# Mutating a nanobody against a Bifidobacterium SCP orthologue domain

The target is the bacterial SCP orthologue domain-containing protein of Bifidobacterium aquikefiri.

Target sequence: MQQWAEGARRMLPAQAGEEERSRFVSPDLPRAVWAMSVRYSLYLLQLRAPGPGVEVRVAPWGAVKILDGPASDPHNLTPPDVIELEPDVWLRLACGITTWSEEKQAGHISAIGERDDLSRLLPLV

Starting nanobody, numbered sequentially rather than by an antibody scheme: QVQLQESGGGLVQAGGSLTLSCAVSGLIDSVHAVGWFRQAPGKEREFVAAITLILGITYYTDSVKGRFTISRDNAKNTVFLQMNSLKPEDTAVYYCAAELKGVEGRAYKQEVYGYWGQGTQVTVSS

Predicted complex (target, then binder):
């Protein structure tokens, strides 16, 4: 995560109160840096909020299940609670660069189900 | 459950340098970021710089970028603000503050900082 965070830091606006969209950084970094950062941050998320209730997907690097509640079960037609994010969206949130509401208002969060807001778990680091 | 103590303030001539320190104690593992804010007489408190303790992501207000450097020690219980090329307009009381993990918001927004030090005076004379 340090390499990813440093790449993101170099792109961030320095002045307080700058436009919201200027914080939506997506640094150009090696594939391995993205993969390790996503996997580690998803591990931290699961550690903070263990449970089978919500699947958080950050393709192509990983997915975890978090939070209490019934697991999805296709045999019983239980619909899944699923949150899907791009890797840069997820890593901005995990590092505290952007907030959940900012990314949702920008259309960057795909969520199915009632448990569709992770803001109370963020930032992770 | 987090305590912050500033030190290193004083009187310095314009063009000079000072290093401020912020000692963080208590539930240090709960802290996401440490920020520096300043308040000049008759003005609102304003953001100066911040650092995230685990990843070392730094933020600066434009008026100090290139002159001030925020850093942390290896134990991550002390945060430093190196202030170079000081100007009379840098004169203020400087406060350090802590933002906890699980509190969302932008590092330059003072409302995300739940714990504050008592401040240290910096005076830059011409």
């Amino acid at each position: 995560m340090q390499q990813w965070a440093e790449g993101a830091r170099r792109m961030l606006p320095a002045q307080a109160g700058e436009e919201e969209r200027s914080r939506f950084v997506s640094p150009d970094l090696p594939r391995a840096v993205w993969a390790m950062s996503v996997r580690y941050s998803l591990y931290l998320l699961q550690l903070r909020a263990p449970g089978p209730g919500v699947e958080v997907r950050v393709a192509p690097w990983g997915a975890v299940k978090i939070l209490d509640g019934p697991a999805s079960d296709p045999h019983n037609l239980t619909p899944p609670d699923v949150i899907e994010l791009e890797p840069d969206v997820w890593l901005r949130l995990a590092c505290g660069i952007t907030t959940w509401s900012e990314e949702k208002q920008a259309g960057h969060i795909s969520a199915i189900g009632e448990r569709d807001d992770l803001s109370r778990l963020l930032p992770l680091v | 459950q987090v305590q912050l103590q500033e030190s290193g303030g004083g009187l310095v001539q314009a063009g000079g340098s000072l290093t401020l320190s912020c000692a963080v104690s208590g539930l240090i593992d709960s802290v996401h970021a440490v920020g520096w804010f300043r308040q000049a007489p008759g003005k609102e408190r304003e953001f100066v710089a911040a650092i995230t303790l685990i990843l070392g992501i730094t933020y600066y207000t434009d008026s100090v970028k290139g002159r001030f450097t925020i850093s942390r020690d290896n134990a991550k219980n002390t945060v430093f603000l190196q202030m170079n090329s000081l100007k009379p307009e840098d004169t203020a009381v400087y406060y350090c503050a802590a933002e906890l993990k699980g509190v969302e918001g932008r590092a330059y927004k003072q409302e995300v900082y739940g714990y504050w030090g008592q401040g240290t005076q910096v005076t830059v004379s011409s």

All structures and binding outcomes here are computed, and none has been checked by experiment.

## Step 1: G102->K

The variant is predicted to bind far more weakly than the starting design, which remains the incumbent. G102, in the binder's CDR3, makes a backbone-to-backbone hydrogen bond with target P123. With lysine there, no reliable binding pose emerges. Glycine has no side chain and lets a backbone approach its partner closely, so a plausible inference is that lysine has no room.

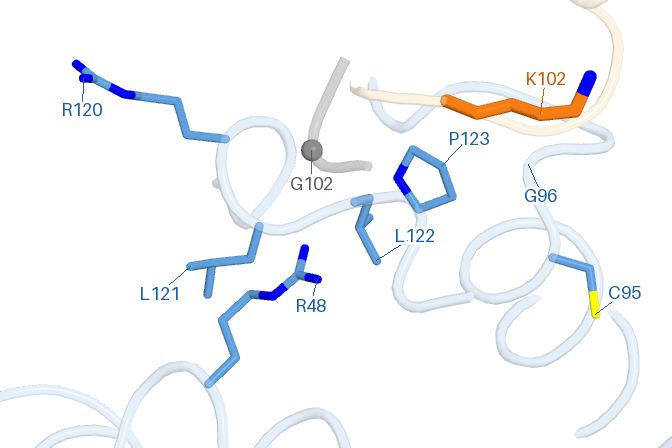
G102->K laid onto the incumbent's pose near target L121, L122 and P123, with the old side chain gray, the new one orange and target residues blue. These views use one predicted model apiece and draw its polar contacts as dashes; the discussion ignores those that don't recur across predictions.

## Step 2: V34->M/E104->Y

Predicted affinity is much lower, and both mutations are dropped. Binder V34, in CDR1, has no consistent contact with the target. E104, in CDR3, lies against target T99, W100 and S119 and hydrogen-bonds to the W100 backbone. The variant has no dependable pose. Replacing a hydrogen-bonding carboxylate with a bulky ring is the likelier cause, but methionine could also disturb the nanobody itself.

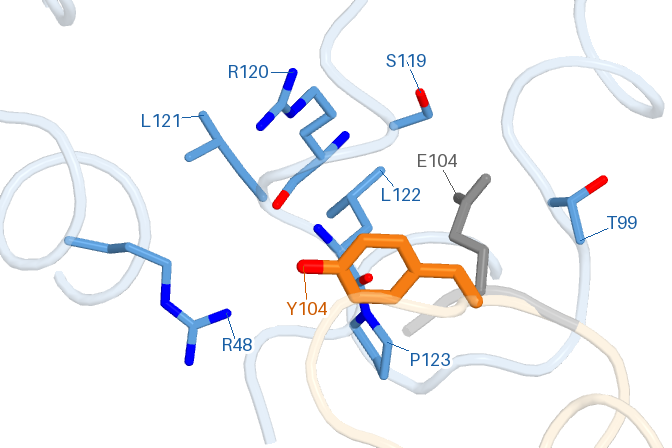
E104->Y laid onto the incumbent's pose near target T99, S119 and L122.

## Step 3: H32->Q/K101->I

This pair comes out far behind in the prediction and is discarded. Both binder residues meet the end of the target chain. H32, in CDR1, touches P123 and V125 and hydrogen-bonds to the V125 backbone, while K101, in CDR3, rests on V125. Glutamine lacks the flat ring and isoleucine lacks the long reach, but the variant's placement is too uncertain to show which matters.

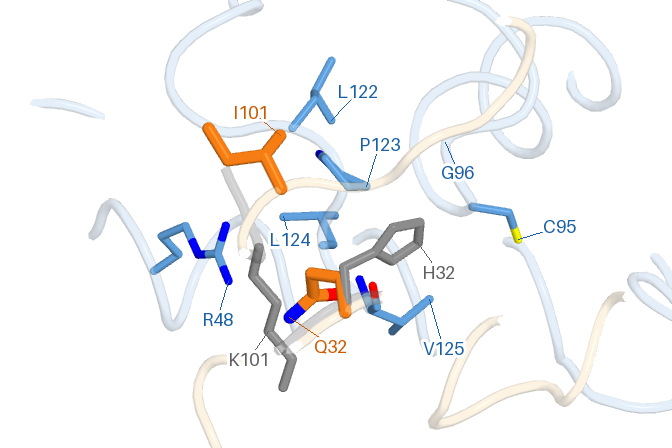
H32->Q/K101->I laid onto the incumbent's pose beside target P123, L124 and V125.

## Step 4: I57->F/V103->Q

Predicted affinity is essentially unchanged, so the incumbent stays. In CDR2, binder I57 touches only target R9, whereas phenylalanine also reaches A5, A8, L12 and I97. In CDR3, glutamine keeps the hydrogen bond that V103 makes with target L122, as it can when the bond joins two backbones. Neither the wider contact nor a few shifts elsewhere yields a net gain, although the two mutations might offset each other.

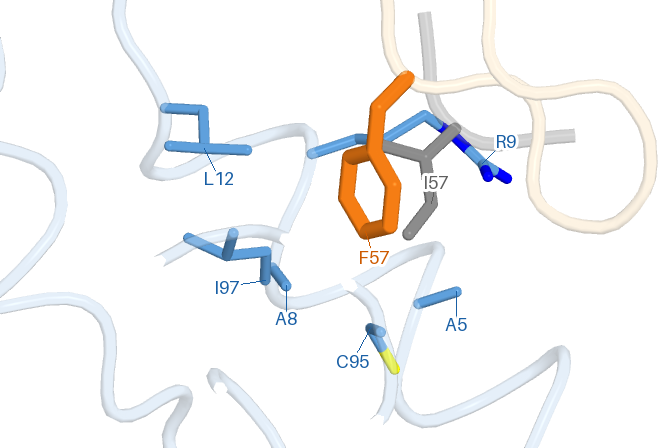
I57->F among target A5, A8, R9, L12 and I97.

## Step 5: V103->I/R106->H

The new design is predicted to bind more tightly and becomes the incumbent. Isoleucine preserves the backbone bond to target L122. Binder R106, in CDR3, forms a salt bridge with target E102 but also sits close to the positive charge of target R23. Histidine, shorter and mostly neutral, hydrogen-bonds to E102 without meeting R23. Relief of that repulsion may explain the gain, though neither mutation is tested alone. Elsewhere, binder K101 picks up target L124, and binder I57 loses touch with target R9.

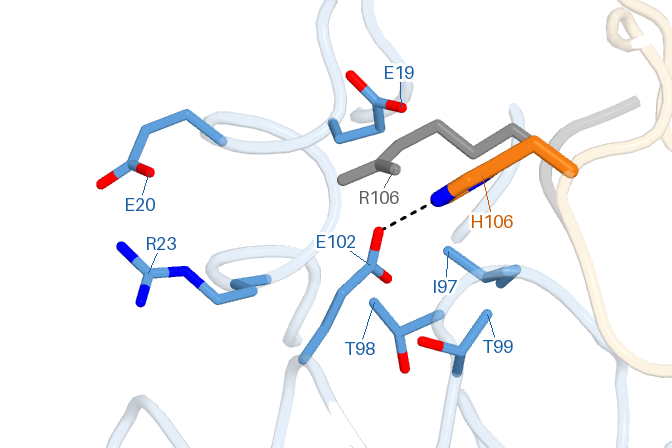
R106->H near target E19, R23, T99 and E102.

## Step 6: K101->R/G102->A

Binding is predicted to be far weaker, and the incumbent stands. Binder K101 lies along target L124 and V125, and binder G102 pairs with the backbone of target L122 and P123. The variant finds no trustworthy pose. Together with step 1, this suggests that even a methyl group may be too much at position 102, although arginine could share the blame.

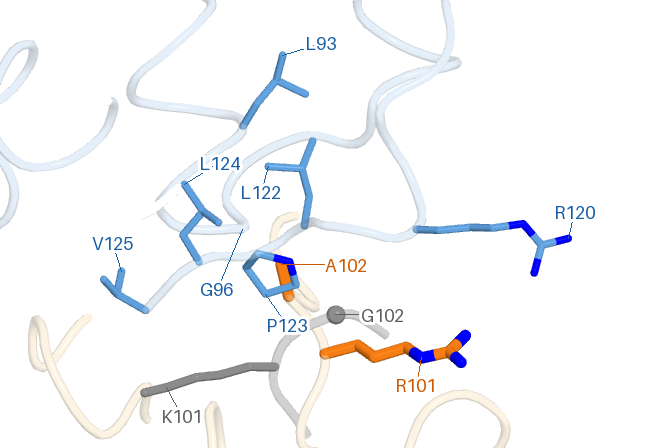
K101->R/G102->A laid onto the incumbent's pose beside target L122, P123, L124 and V125.

## Step 7: L55->I/T58->I

These CDR2 mutations come out ahead in the prediction, and both are carried forward. Like leucine, binder I55 sits on a nonpolar patch formed by target A5, C95 and V125. It gives up contact with target M1 and gains a backbone hydrogen bond to target R9. Binder position 58 only grazes the target, at R9 before and at P13, A14 and Q15 afterward. Binder Y108 also gains a hydrogen bond to target E19. The two β-branched isoleucines may seat the loop better, but their contributions cannot be separated.

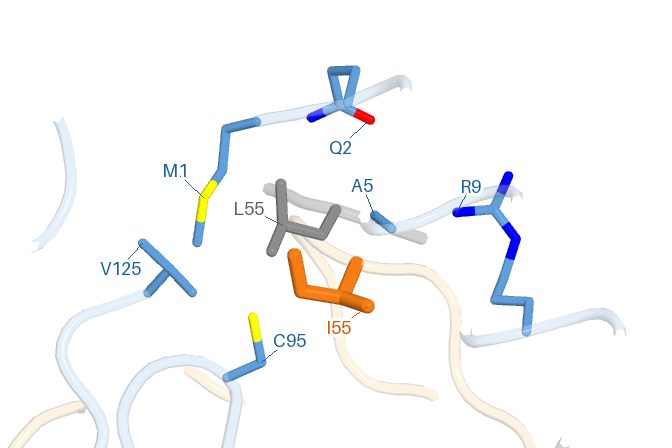
L55->I near target M1, A5, R9, C95 and V125.

## Step 8: I55->L/K101->R

Predicted affinity is lower, so the incumbent is kept. Binder L55 touches target M1 and Q2 but lacks the bond to R9, and binder I57 loses contact with target L12. Arginine at binder position 101 keeps target V125, loses L124 and brings its charge close to target R48. That repulsion, the altered CDR2 contacts or both could account for the decline.

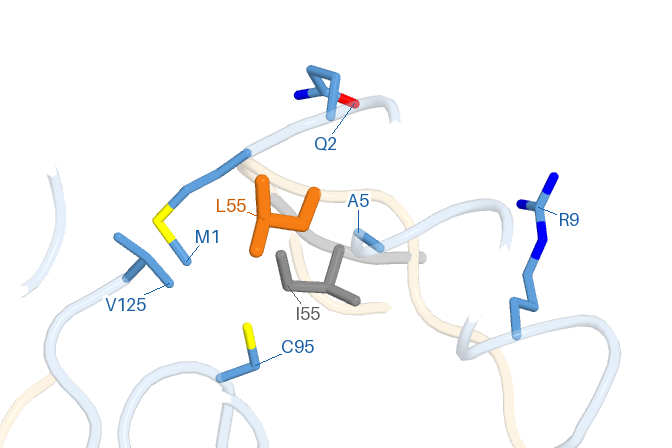
I55->L near target M1, Q2, A5, R9 and C95.

## Step 9: E99->F

This single mutation is predicted to bind more tightly, giving a new incumbent. Neither glutamate nor phenylalanine at this binder CDR3 position makes a steady contact with the target, so direct contacts do not explain the gain. Further along the loop, binder G102 shows its backbone bond to target L122 again, and binder E104 adds hydrogen bonds to the backbone and side chain of target S101. Phenylalanine may therefore help indirectly, by supporting the shape of CDR3.

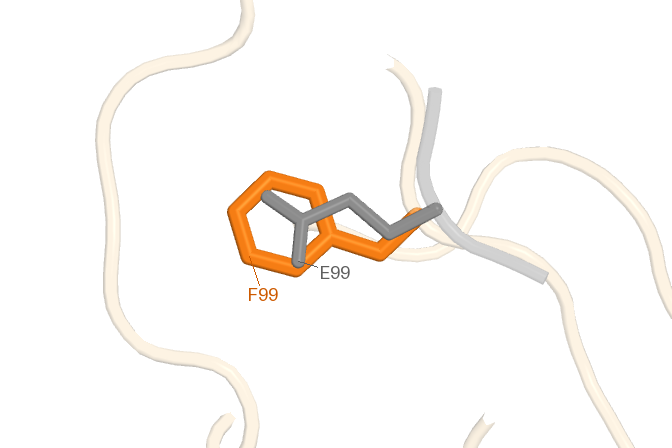
E99->F, with no target residue close enough to be drawn.

## Step 10: K101->W

The variant falls far behind in the prediction and is set aside. Tryptophan touches target P123 instead of L124 and V125. Two backbone hydrogen bonds also disappear, from binder G102 to target P123 and from binder I103 to target L122. The large, rigid ring appears to pull the neighboring backbone away from its partner.

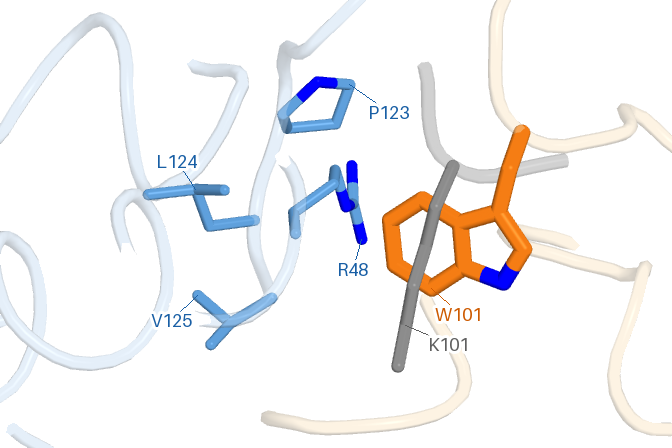
K101->W near target R48, P123, L124 and V125.

## Step 11: H32->M/G102->W

Predicted affinity is far lower than the incumbent's, and neither mutation is kept. Methionine cannot readily reproduce the hydrogen bond from binder H32 to the backbone of target V125. Tryptophan puts the largest side chain where binder G102 pairs with target L122 and P123. No convincing pose results, which fits crowding at position 102 but leaves the effect of methionine unknown.

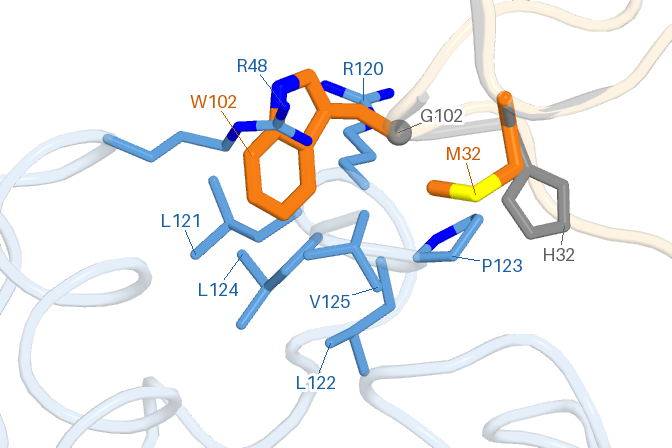
H32->M/G102->W laid onto the incumbent's pose beside target L122, P123 and V125.

## Step 12: I57->T/G105->T

The pair is predicted to bind much more weakly and is dropped. In the incumbent, binder I57 contacts target R9, L12 and I97, a largely nonpolar site that may suit the smaller, polar threonine poorly. Binder G105, in CDR3, only brushes target T99, but a branched residue could restrict the loop there. The pose is too uncertain to distinguish these explanations.

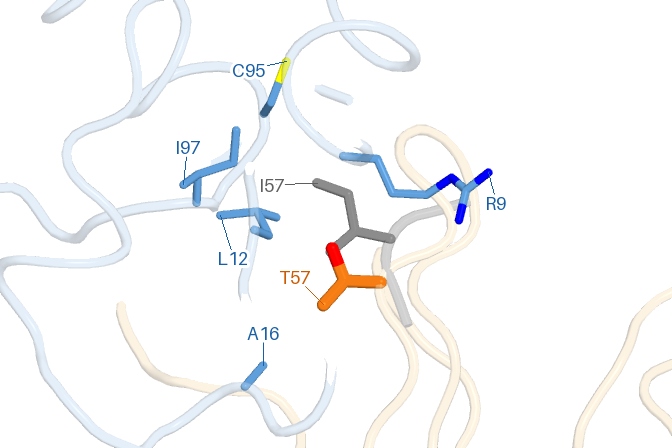
I57->T near target R9, L12 and I97.

## Step 13: I57->T/E104->V

The incumbent stays, because this variant comes out far behind in the prediction, with no reliable pose. Binder E104 lies against target T99 and S119 and hydrogen-bonds to the backbone of W100 and S101 and to the S101 side chain. Valine has no polar group to take over. However, I57->T also appears in step 12, so it could contribute to both losses.

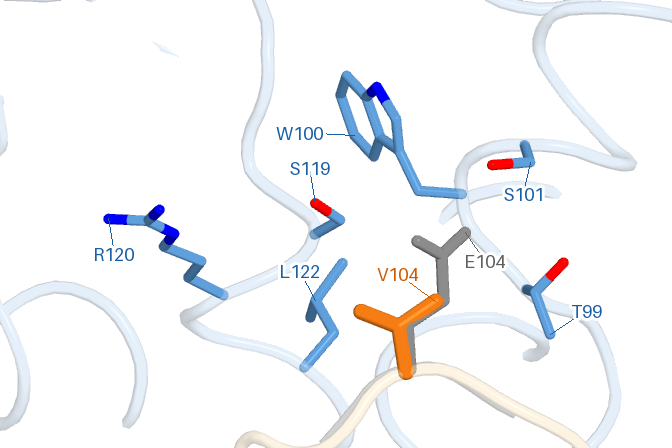
E104->V laid onto the incumbent's pose near target T99, W100, S101 and S119.

## Step 14: I55->L/K101->L

Binding is predicted to be weaker, and the mutations are not retained. Binder L55 keeps the nonpolar patch, adds target Q2 and this time preserves the backbone bond to R9, so that bond does not require isoleucine. Binder L101 covers target P123, L124 and V125. These contacts offer no clear reason for the loss. The result echoes step 8, which also restores L55, but position 101 changes both times.

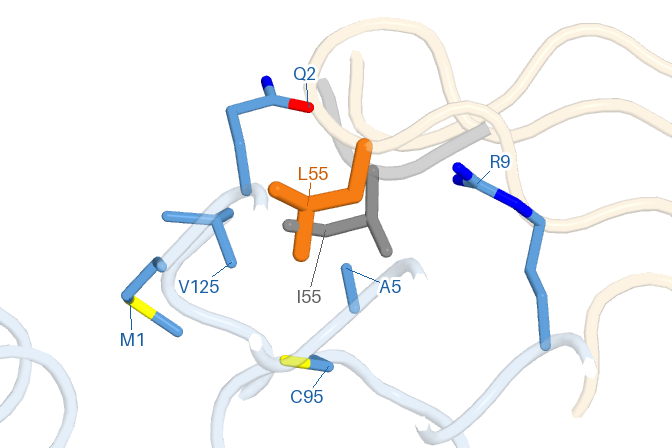
I55->L near target Q2, A5, R9, C95 and V125.

## Step 15: K101->D

Predicted affinity drops sharply, leaving the incumbent in place. Aspartate forms a salt bridge with target R48 but gives up lysine's contacts with target L124 and V125. Lysine's hydrocarbon stem probably matters more here than pairing charges. Length and shape seem to count too, since tryptophan also does poorly.

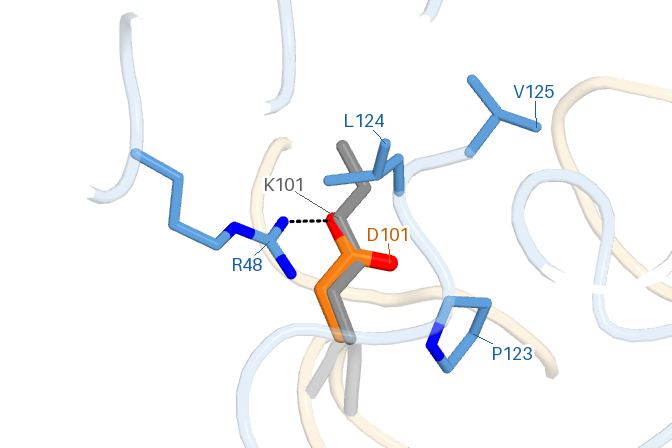
K101->D near target R48, L124 and V125.

## Step 16: G105->H

The variant is predicted to bind far more weakly and is discarded. Although binder G105 makes only slight contact with target T99, histidine leaves the complex without a dependable pose. The loop may need glycine's flexibility or small size, an inference that also fits the threonine variant of step 12.

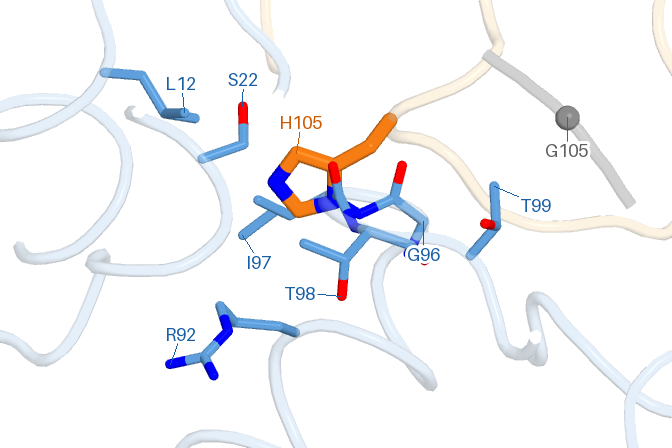
G105->H laid onto the incumbent's pose near target I97, T98 and T99.

## The resulting design

The best design is the incumbent from step 9, carrying L55->I/T58->I/E99->F/V103->I/R106->H. It is predicted to bind far more tightly than the starting nanobody, and its interface is modelled with confidence.

Final sequence: QVQLQESGGGLVQAGGSLTLSCAVSGLIDSVHAVGWFRQAPGKEREFVAAITLIIGIIYYTDSVKGRFTISRDNAKNTVFLQMNSLKPEDTAVYYCAAFLKGIEGHAYKQEVYGYWGQGTQVTVSS

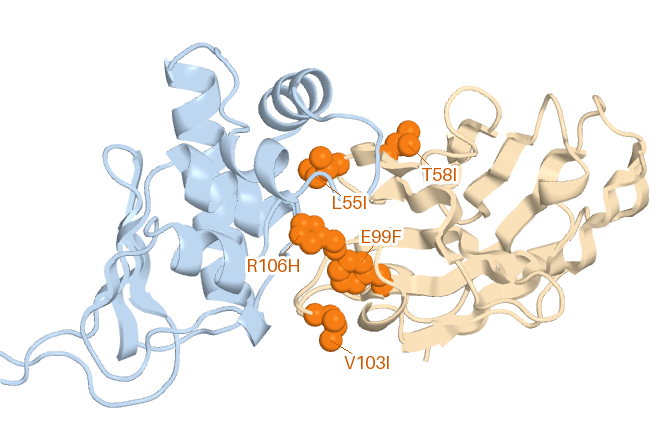
The whole final complex, with the target pale blue, the binder pale orange and the side chains that differ from the start as orange spheres.

## What the target wants

The predictions favor a CDR3 whose backbone pairs with target L122 and P123, using glycine at binder position 102 and isoleucine, in the best design, at 103. Beside these, binder K101 lies along target L124 and V125, and binder H32 hydrogen-bonds to V125. Glycine is also favored at binder position 105, and phenylalanine at 99, despite their having little or no target contact.

The polar part of the interface appears to suit hydrogen-bonding side chains: binder E104 for target W100 and S101, binder H106 for target E102, and binder Y108 for target E19. In CDR2, the favored design has isoleucines at 55 and 57, against target A5, C95 and V125 and target R9, L12 and I97 respectively, with a third at the edge at 58. Evidence for most of these choices comes from paired mutations or modelled contacts alone.

The predictions argue most clearly against adding side chains at binder positions 102 and 105, and against tryptophan or aspartate at 101. More tentatively, they disfavor replacing binder H32 or E104, threonine at 57, and arginine close to target R23 or R48.